Side-chain replacements in a minibinder against a Bacillota acetyltransferase

The target is an acetyltransferase from Bacillota, or possibly one domain of it. The site spans several strands, neighbouring loops, the start of a helix and the end of the chain.

Target sequence: MEYKEGKNRIYAVNDEGTEVGEVTFVPTGEDMFIIDHTGVDDVARGQGIAQELVKRAVEKAKTEGKKIIPLCPFAKSEFSKKPEYQAVQADK

Starting 92-residue minibinder: MTLEELLEILERNADSSEARIYLYILEYFLRLANSDSGSPPMDEDDMRSYLDHFDEILEYVTDNGLISREDARELRREFREIMERRLRRRRR

Modelled complex:
Amino acid sequence: MEYKEGKNRIYAVNDEGTEVGEVTFVPTGEDMFIIDHTGVDDVARGQGIAQELVKRAVEKAKTEGKKIIPLCPFAKSEFSKKPEYQAVQADK
Amino acid sequence: MTLEELLEILERNADSSEARIYLYILEYFLRLANSDSGSPPMDEDDMRSYLDHFDEILEYVTDNGLISREDARELRREFREIMERRLRRRRR
Repeated sequence: MEYKEGKNRIYAVNDEGTEVGEVTFVPTGEDMFIIDHTGVDDVARGQGIAQELVKRAVEKAKTEGKKIIPLCPFAKSEFSKKPEYQAVQADK
Repeated sequence: MTLEELLEILERNADSSEARIYLYILEYFLRLANSDSGSPPMDEDDMRSYLDHFDEILEYVTDNGLISREDARELRREFREIMERRLRRRRR
């Protein structure tokens, strides 16, 4: 599984070159972005792809010195479960 | 009252980090409400999360005396209708 960065998104590509998942962002303010969607194709679910996508979004925020508003349901759940993600959570 | 009027009220009164987070989320929701095009797809889980966040914004602005509870109930009904229309269009 390969993870690539696009414009306002990170996406997962399988060994056949097919995109099977993504996390998308909405830049907001000067120092923040919203995670507005996290999705994985049904056939690729259960492999930890969505978790890895959010992890990479957190790493992106750390690298860029930004904060995240985890609006989508999956991202919201991940931020509630993983205290280390709260370091980049907006209003934390 | 309209969603645009709510945005203006929040903009003028966003003097804390919490208020600014709500402002950014509301700006995103307004873009969703005004877009009929093939914007990022919205599923049922997204809608549920967006309704919950909108309720948080409404609670914030009513608790701070920025809008009446009557206006908040009207805005909640309007936003739900917009999100339901958007979800229905996707399913068609």

All structures here, and all verdicts on whether a replacement helps, hurts or changes nothing, are computed rather than measured. Each mutant is made from and compared with the best design so far, called the template.

The binder carrying Y24F is predicted to match the template, so Y24 stays. Either ring on helix 2 lies against target T28, G29, M32 and I69, suggesting that the hydroxyl adds little.

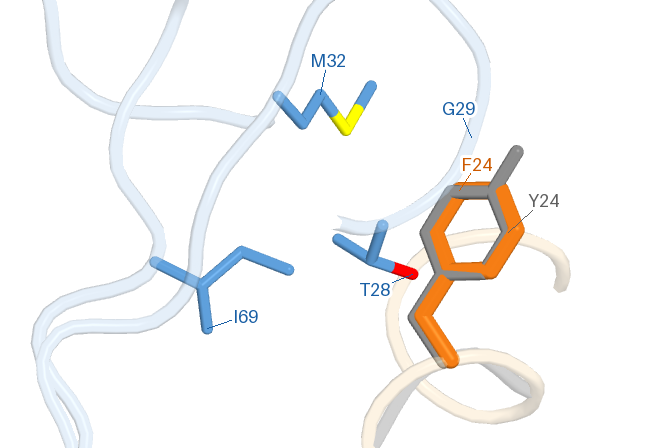
Y24F beside target T28, G29, M32 and I69, with the old side chain gray, the new one orange and target residues blue. The close-ups each come from a single predicted structure, whose polar contacts are dashed; a bond that most other predictions lack is treated as absent in the text.

With S39H and D45W, predicted affinity rises, and this mutant becomes the template. On helix 3, D45 only grazes target P73, whereas tryptophan rests against both P73 and F74. Binder D46 also gains contact with P73. Loop position 39 has no steady contact before or after, so covering the nonpolar patch is the likelier explanation, though the pair is tested together.

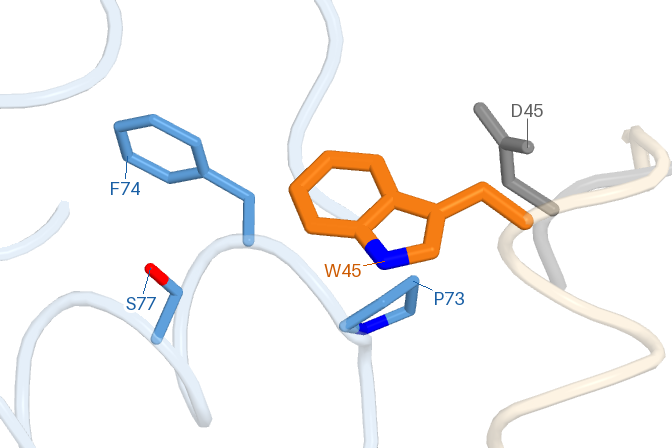
D45W with target P73, F74 and S77.

With S37T and D46E in place, the modelled binder appears to outbind the template, and both are kept. The longer E46 holds on to target P73 and reaches target H37 with a hydrogen bond, while binder position 37 stays off the interface. Binder H39 now bonds to the backbone of target D36, and binder I25 meets L71, although binder I21 and P41 lose M32 and H37 respectively. The new polar contacts plausibly outweigh those losses.

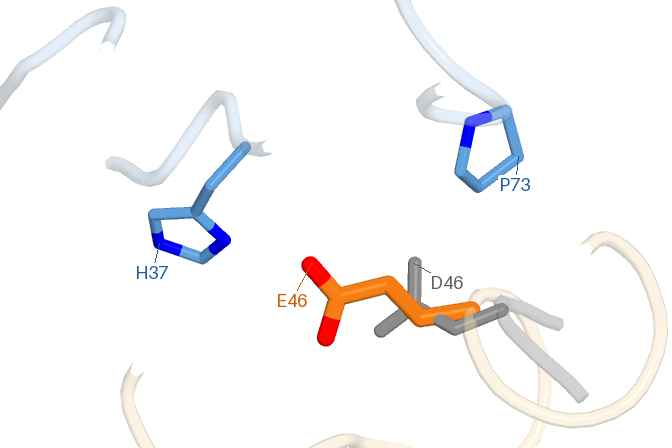
D46E with target H37 and P73.

The W45A mutant is expected to bind less avidly than the template and is dropped. Alanine loses target F74 and hardly reaches P73. This single replacement supports the idea that the broad indole ring contributes by covering them.

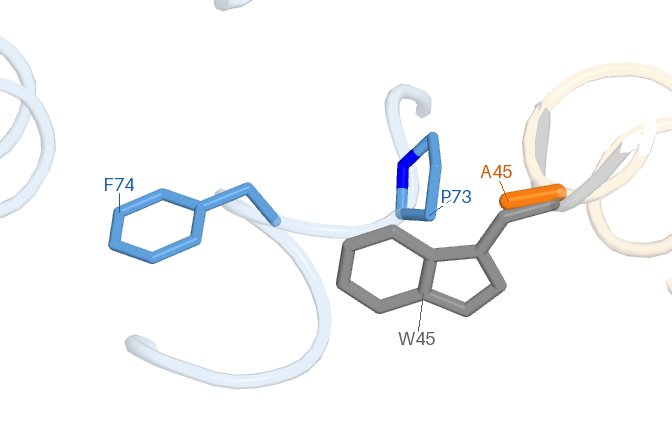
W45A with target P73 and F74.

Carrying P40F, the binder is predicted to underperform the template, so proline stays. P40 sits against target H37, while phenylalanine finds no steady partner. Among other shifts, binder H39 moves its hydrogen bond from the target D36 backbone to H37. Proline's rigidity may hold this loop in a useful shape.

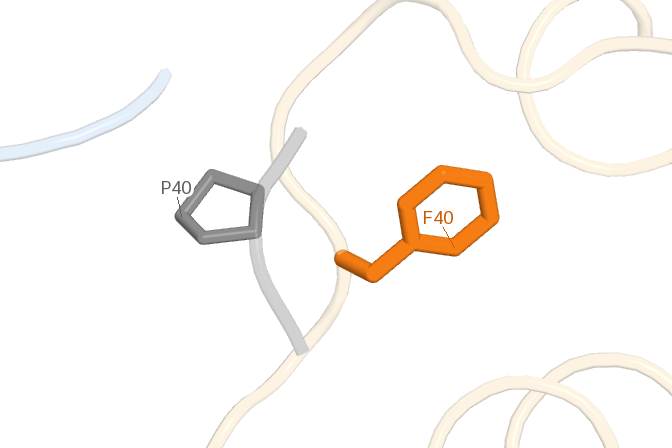
P40F, with the old binder laid onto the new pose and no target residue near enough to draw.

For I25M, computed affinity is level with the template, which is retained. Both side chains contact target I69 and L71, so this hydrophobic spot seems to accept either a branched or a flexible chain.

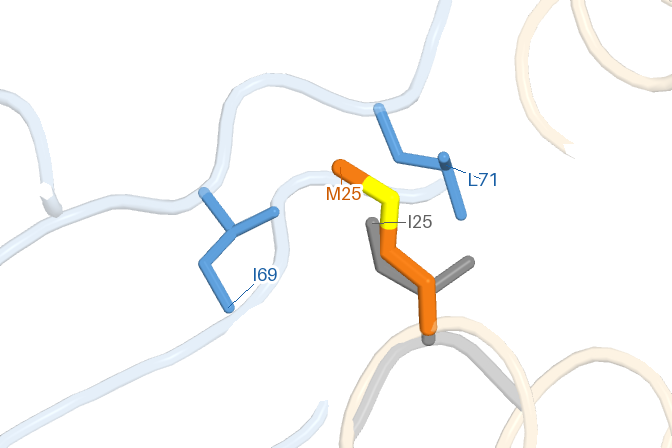
I25M with target I69 and L71.

With F29M and Y50W in place, predicted binding falls far below the template's, and neither is kept. Methionine gives up most of F29's contact with target L71. Tryptophan still meets L71 but lacks Y50's hydrogen bond to the target D36 backbone, and binder H39 and I25 lose D36 and L71 respectively. Packing around L71 is probably disturbed, by either replacement or both.

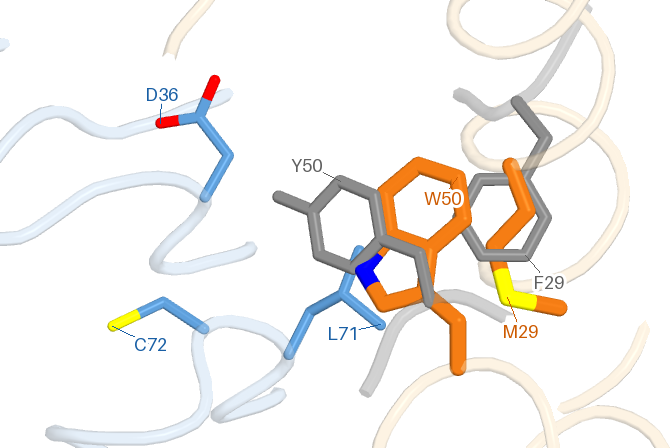
Y50W and F29M with target D36, L71 and C72.

The S49T mutant is predicted to bind more avidly and becomes the template. Both residues touch target P73, but threonine's extra methyl group may fit it more snugly. Elsewhere, binder S17 and Y22 gain contact with target K92, and binder E56 forms a salt bridge to it, so a change in seating may also contribute.

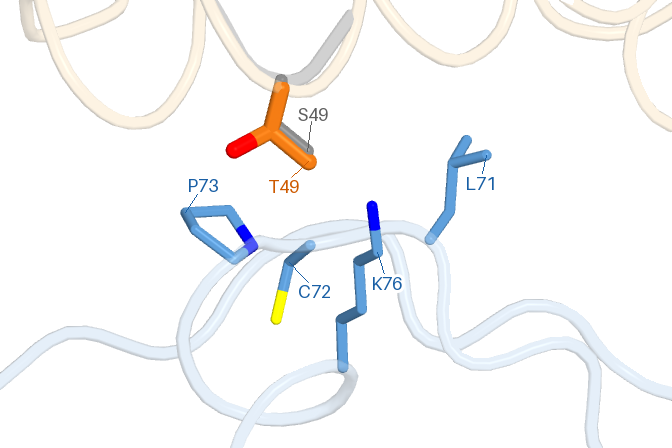
S49T with target L71, C72, P73 and K76.

The binder carrying R31A and T49S underperforms the template in the prediction and is set aside. R31 only brushes target V26, and alanine loses that touch. Serine keeps P73, but binder S17, E18 and I21 let go of target K92. Undoing the previous gain could explain this, though a cost from R31A cannot be excluded.

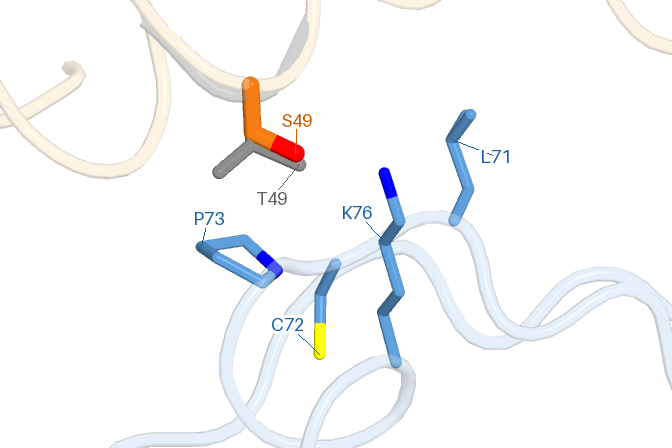
T49S with target L71, C72, P73 and K76.

For I25A with T49Y, computed affinity drops sharply, and the template stands. Alanine loses target I69 and L71 altogether. Tyrosine meets target C72, P73 and K76 and bonds to the L71 backbone, yet contacts with K92 fall away elsewhere. A hydrophobic gap at binder position 25, too much bulk at 49, or both may be responsible.

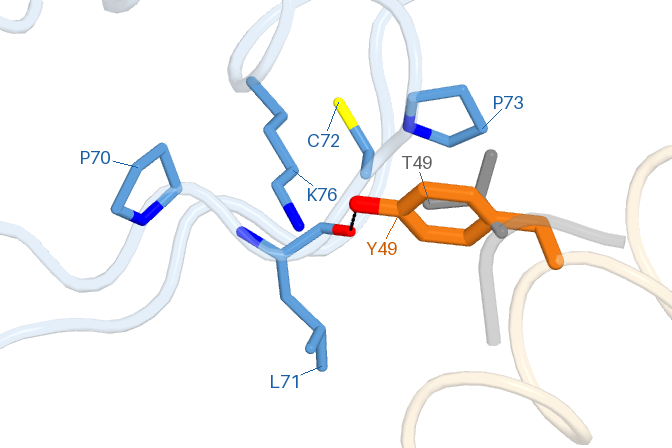
T49Y with target P70, L71, C72, P73 and K76.

With S35D and Y50F in place, the binder is predicted to outbind the template and takes its place. Loop position 35 makes no steady contact either way. F50 stays against target L71 without the hydrogen bond to the D36 backbone, so that bond looks dispensable, and its loss alone is unlikely to explain the earlier mutant with W50. The contacts do not account for the gain.

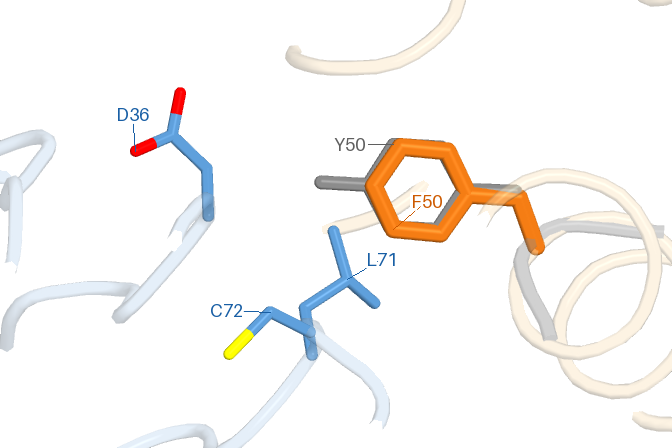
Y50F with target D36, L71 and C72.

The mutant with I21T and T49S is expected to bind less avidly than the template and is discarded. I21 spans target I69, A90, D91 and K92, whereas the smaller, polar threonine keeps only I69. Binder S17 and E18 gain hydrogen bonds to target D91 but, like Y22, lose K92. S49 still touches target P73, but it reverses an earlier gain, so the cost of I21T alone is unclear.

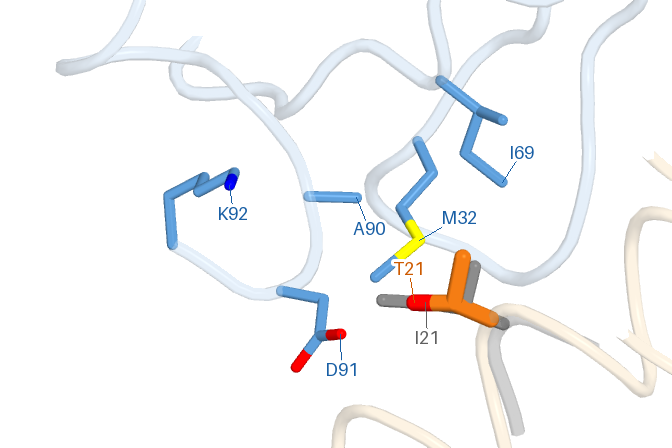
I21T with target M32, I69, A90, D91 and K92.

Carrying H39Y and W45E, the binder is predicted to fall short of the template, which stays. Tyrosine preserves histidine's contacts with target D36 and H37, including the backbone hydrogen bond. Glutamate keeps P73 but loses F74, and contacts with target K92 thin out. Given the W45A result, removing the tryptophan is the likelier cause.

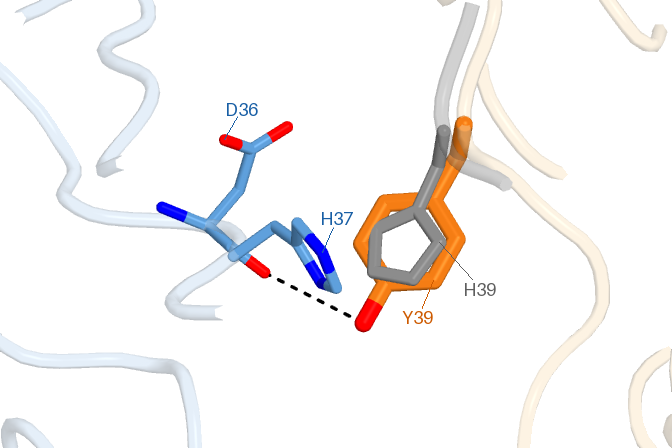
H39Y with target D36 and H37.

For Y28F with E56G, modelled affinity decreases, and neither is carried forward. F28 retains target V26, D36 and L71 but loses I34 and the hydrogen bond to D36. Glycine removes the salt bridge to target K92 and may loosen helix 3. Either loss could matter.

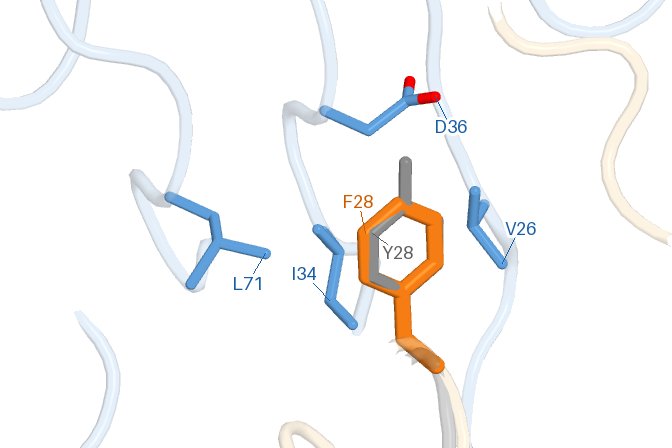
Y28F with target V26, I34, D36 and L71.

With Y22F and F50D in place, the binder is predicted to bind far more weakly than the template, and both are dropped. F22 no longer reaches target K92, and the salt bridge from binder E56 goes too. D50 scarcely meets target L71. Putting a charge where a ring covered that leucine is probably costly, although this pair does not isolate it.

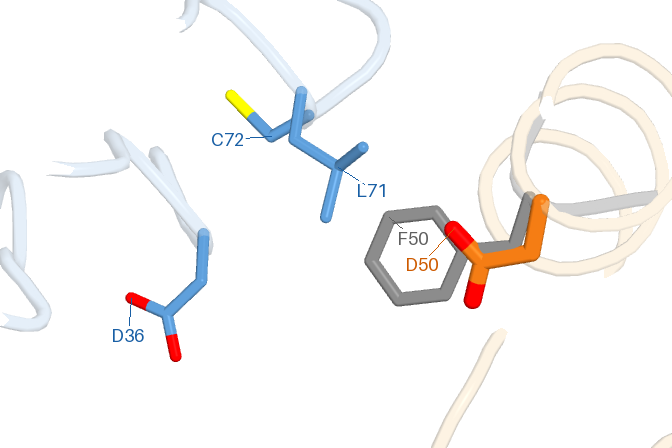
F50D with target D36, L71 and C72.

The R48E mutant is expected to bind about as well as the template and is not adopted. Neither side chain at this helix 3 position steadily contacts the target, which may be why reversing the charge is tolerated, even though binder S17 loses target K92.

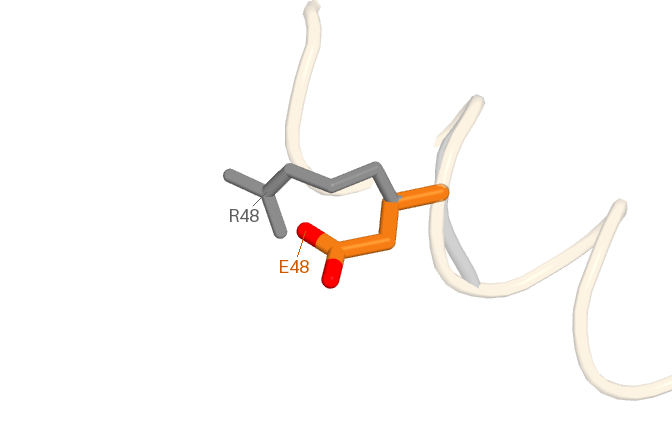
R48E, with no target residue near enough to draw.

The best design overall is the template that emerged with S35D and Y50F. It also carries S37T, S39H, D45W, D46E and S49T, and is predicted to bind far better than the start, with a confidently modelled interface.

Final sequence: MTLEELLEILERNADSSEARIYLYILEYFLRLANDDTGHPPMDEWEMRTFLDHFDEILEYVTDNGLISREDARELRREFREIMERRLRRRRR

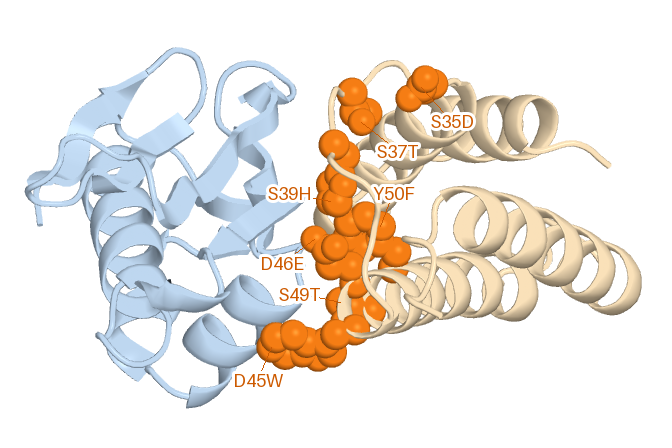
The final complex, with the target pale blue, the binder pale orange and side chains that differ from the start as orange spheres.

For this target, the predictions favor a hydrophobic centre, with binder I25, Y28, F29 and F50 surrounding target L71 and binder H53 bonding to its backbone. Position 25 accepts isoleucine or methionine, and 24 accepts tyrosine or phenylalanine. Single replacements give the clearest support to tryptophan at 45 over target P73 and F74, threonine at 49 beside P73, and proline at 40 against H37.

Around that centre, the favored designs keep hydrogen bonds from binder Y28 and H39 to target D36 and from E46 to target H37, while binder I21, Y22 and E56 hold the target's tail at K92. That evidence comes from paired replacements and is less certain. The predictions argue against shrinking 45 or putting phenylalanine at 40 and, again from pairs, against alanine at 25, a bulky ring at 49, losing the ring at 29, and aspartate or tryptophan at 50.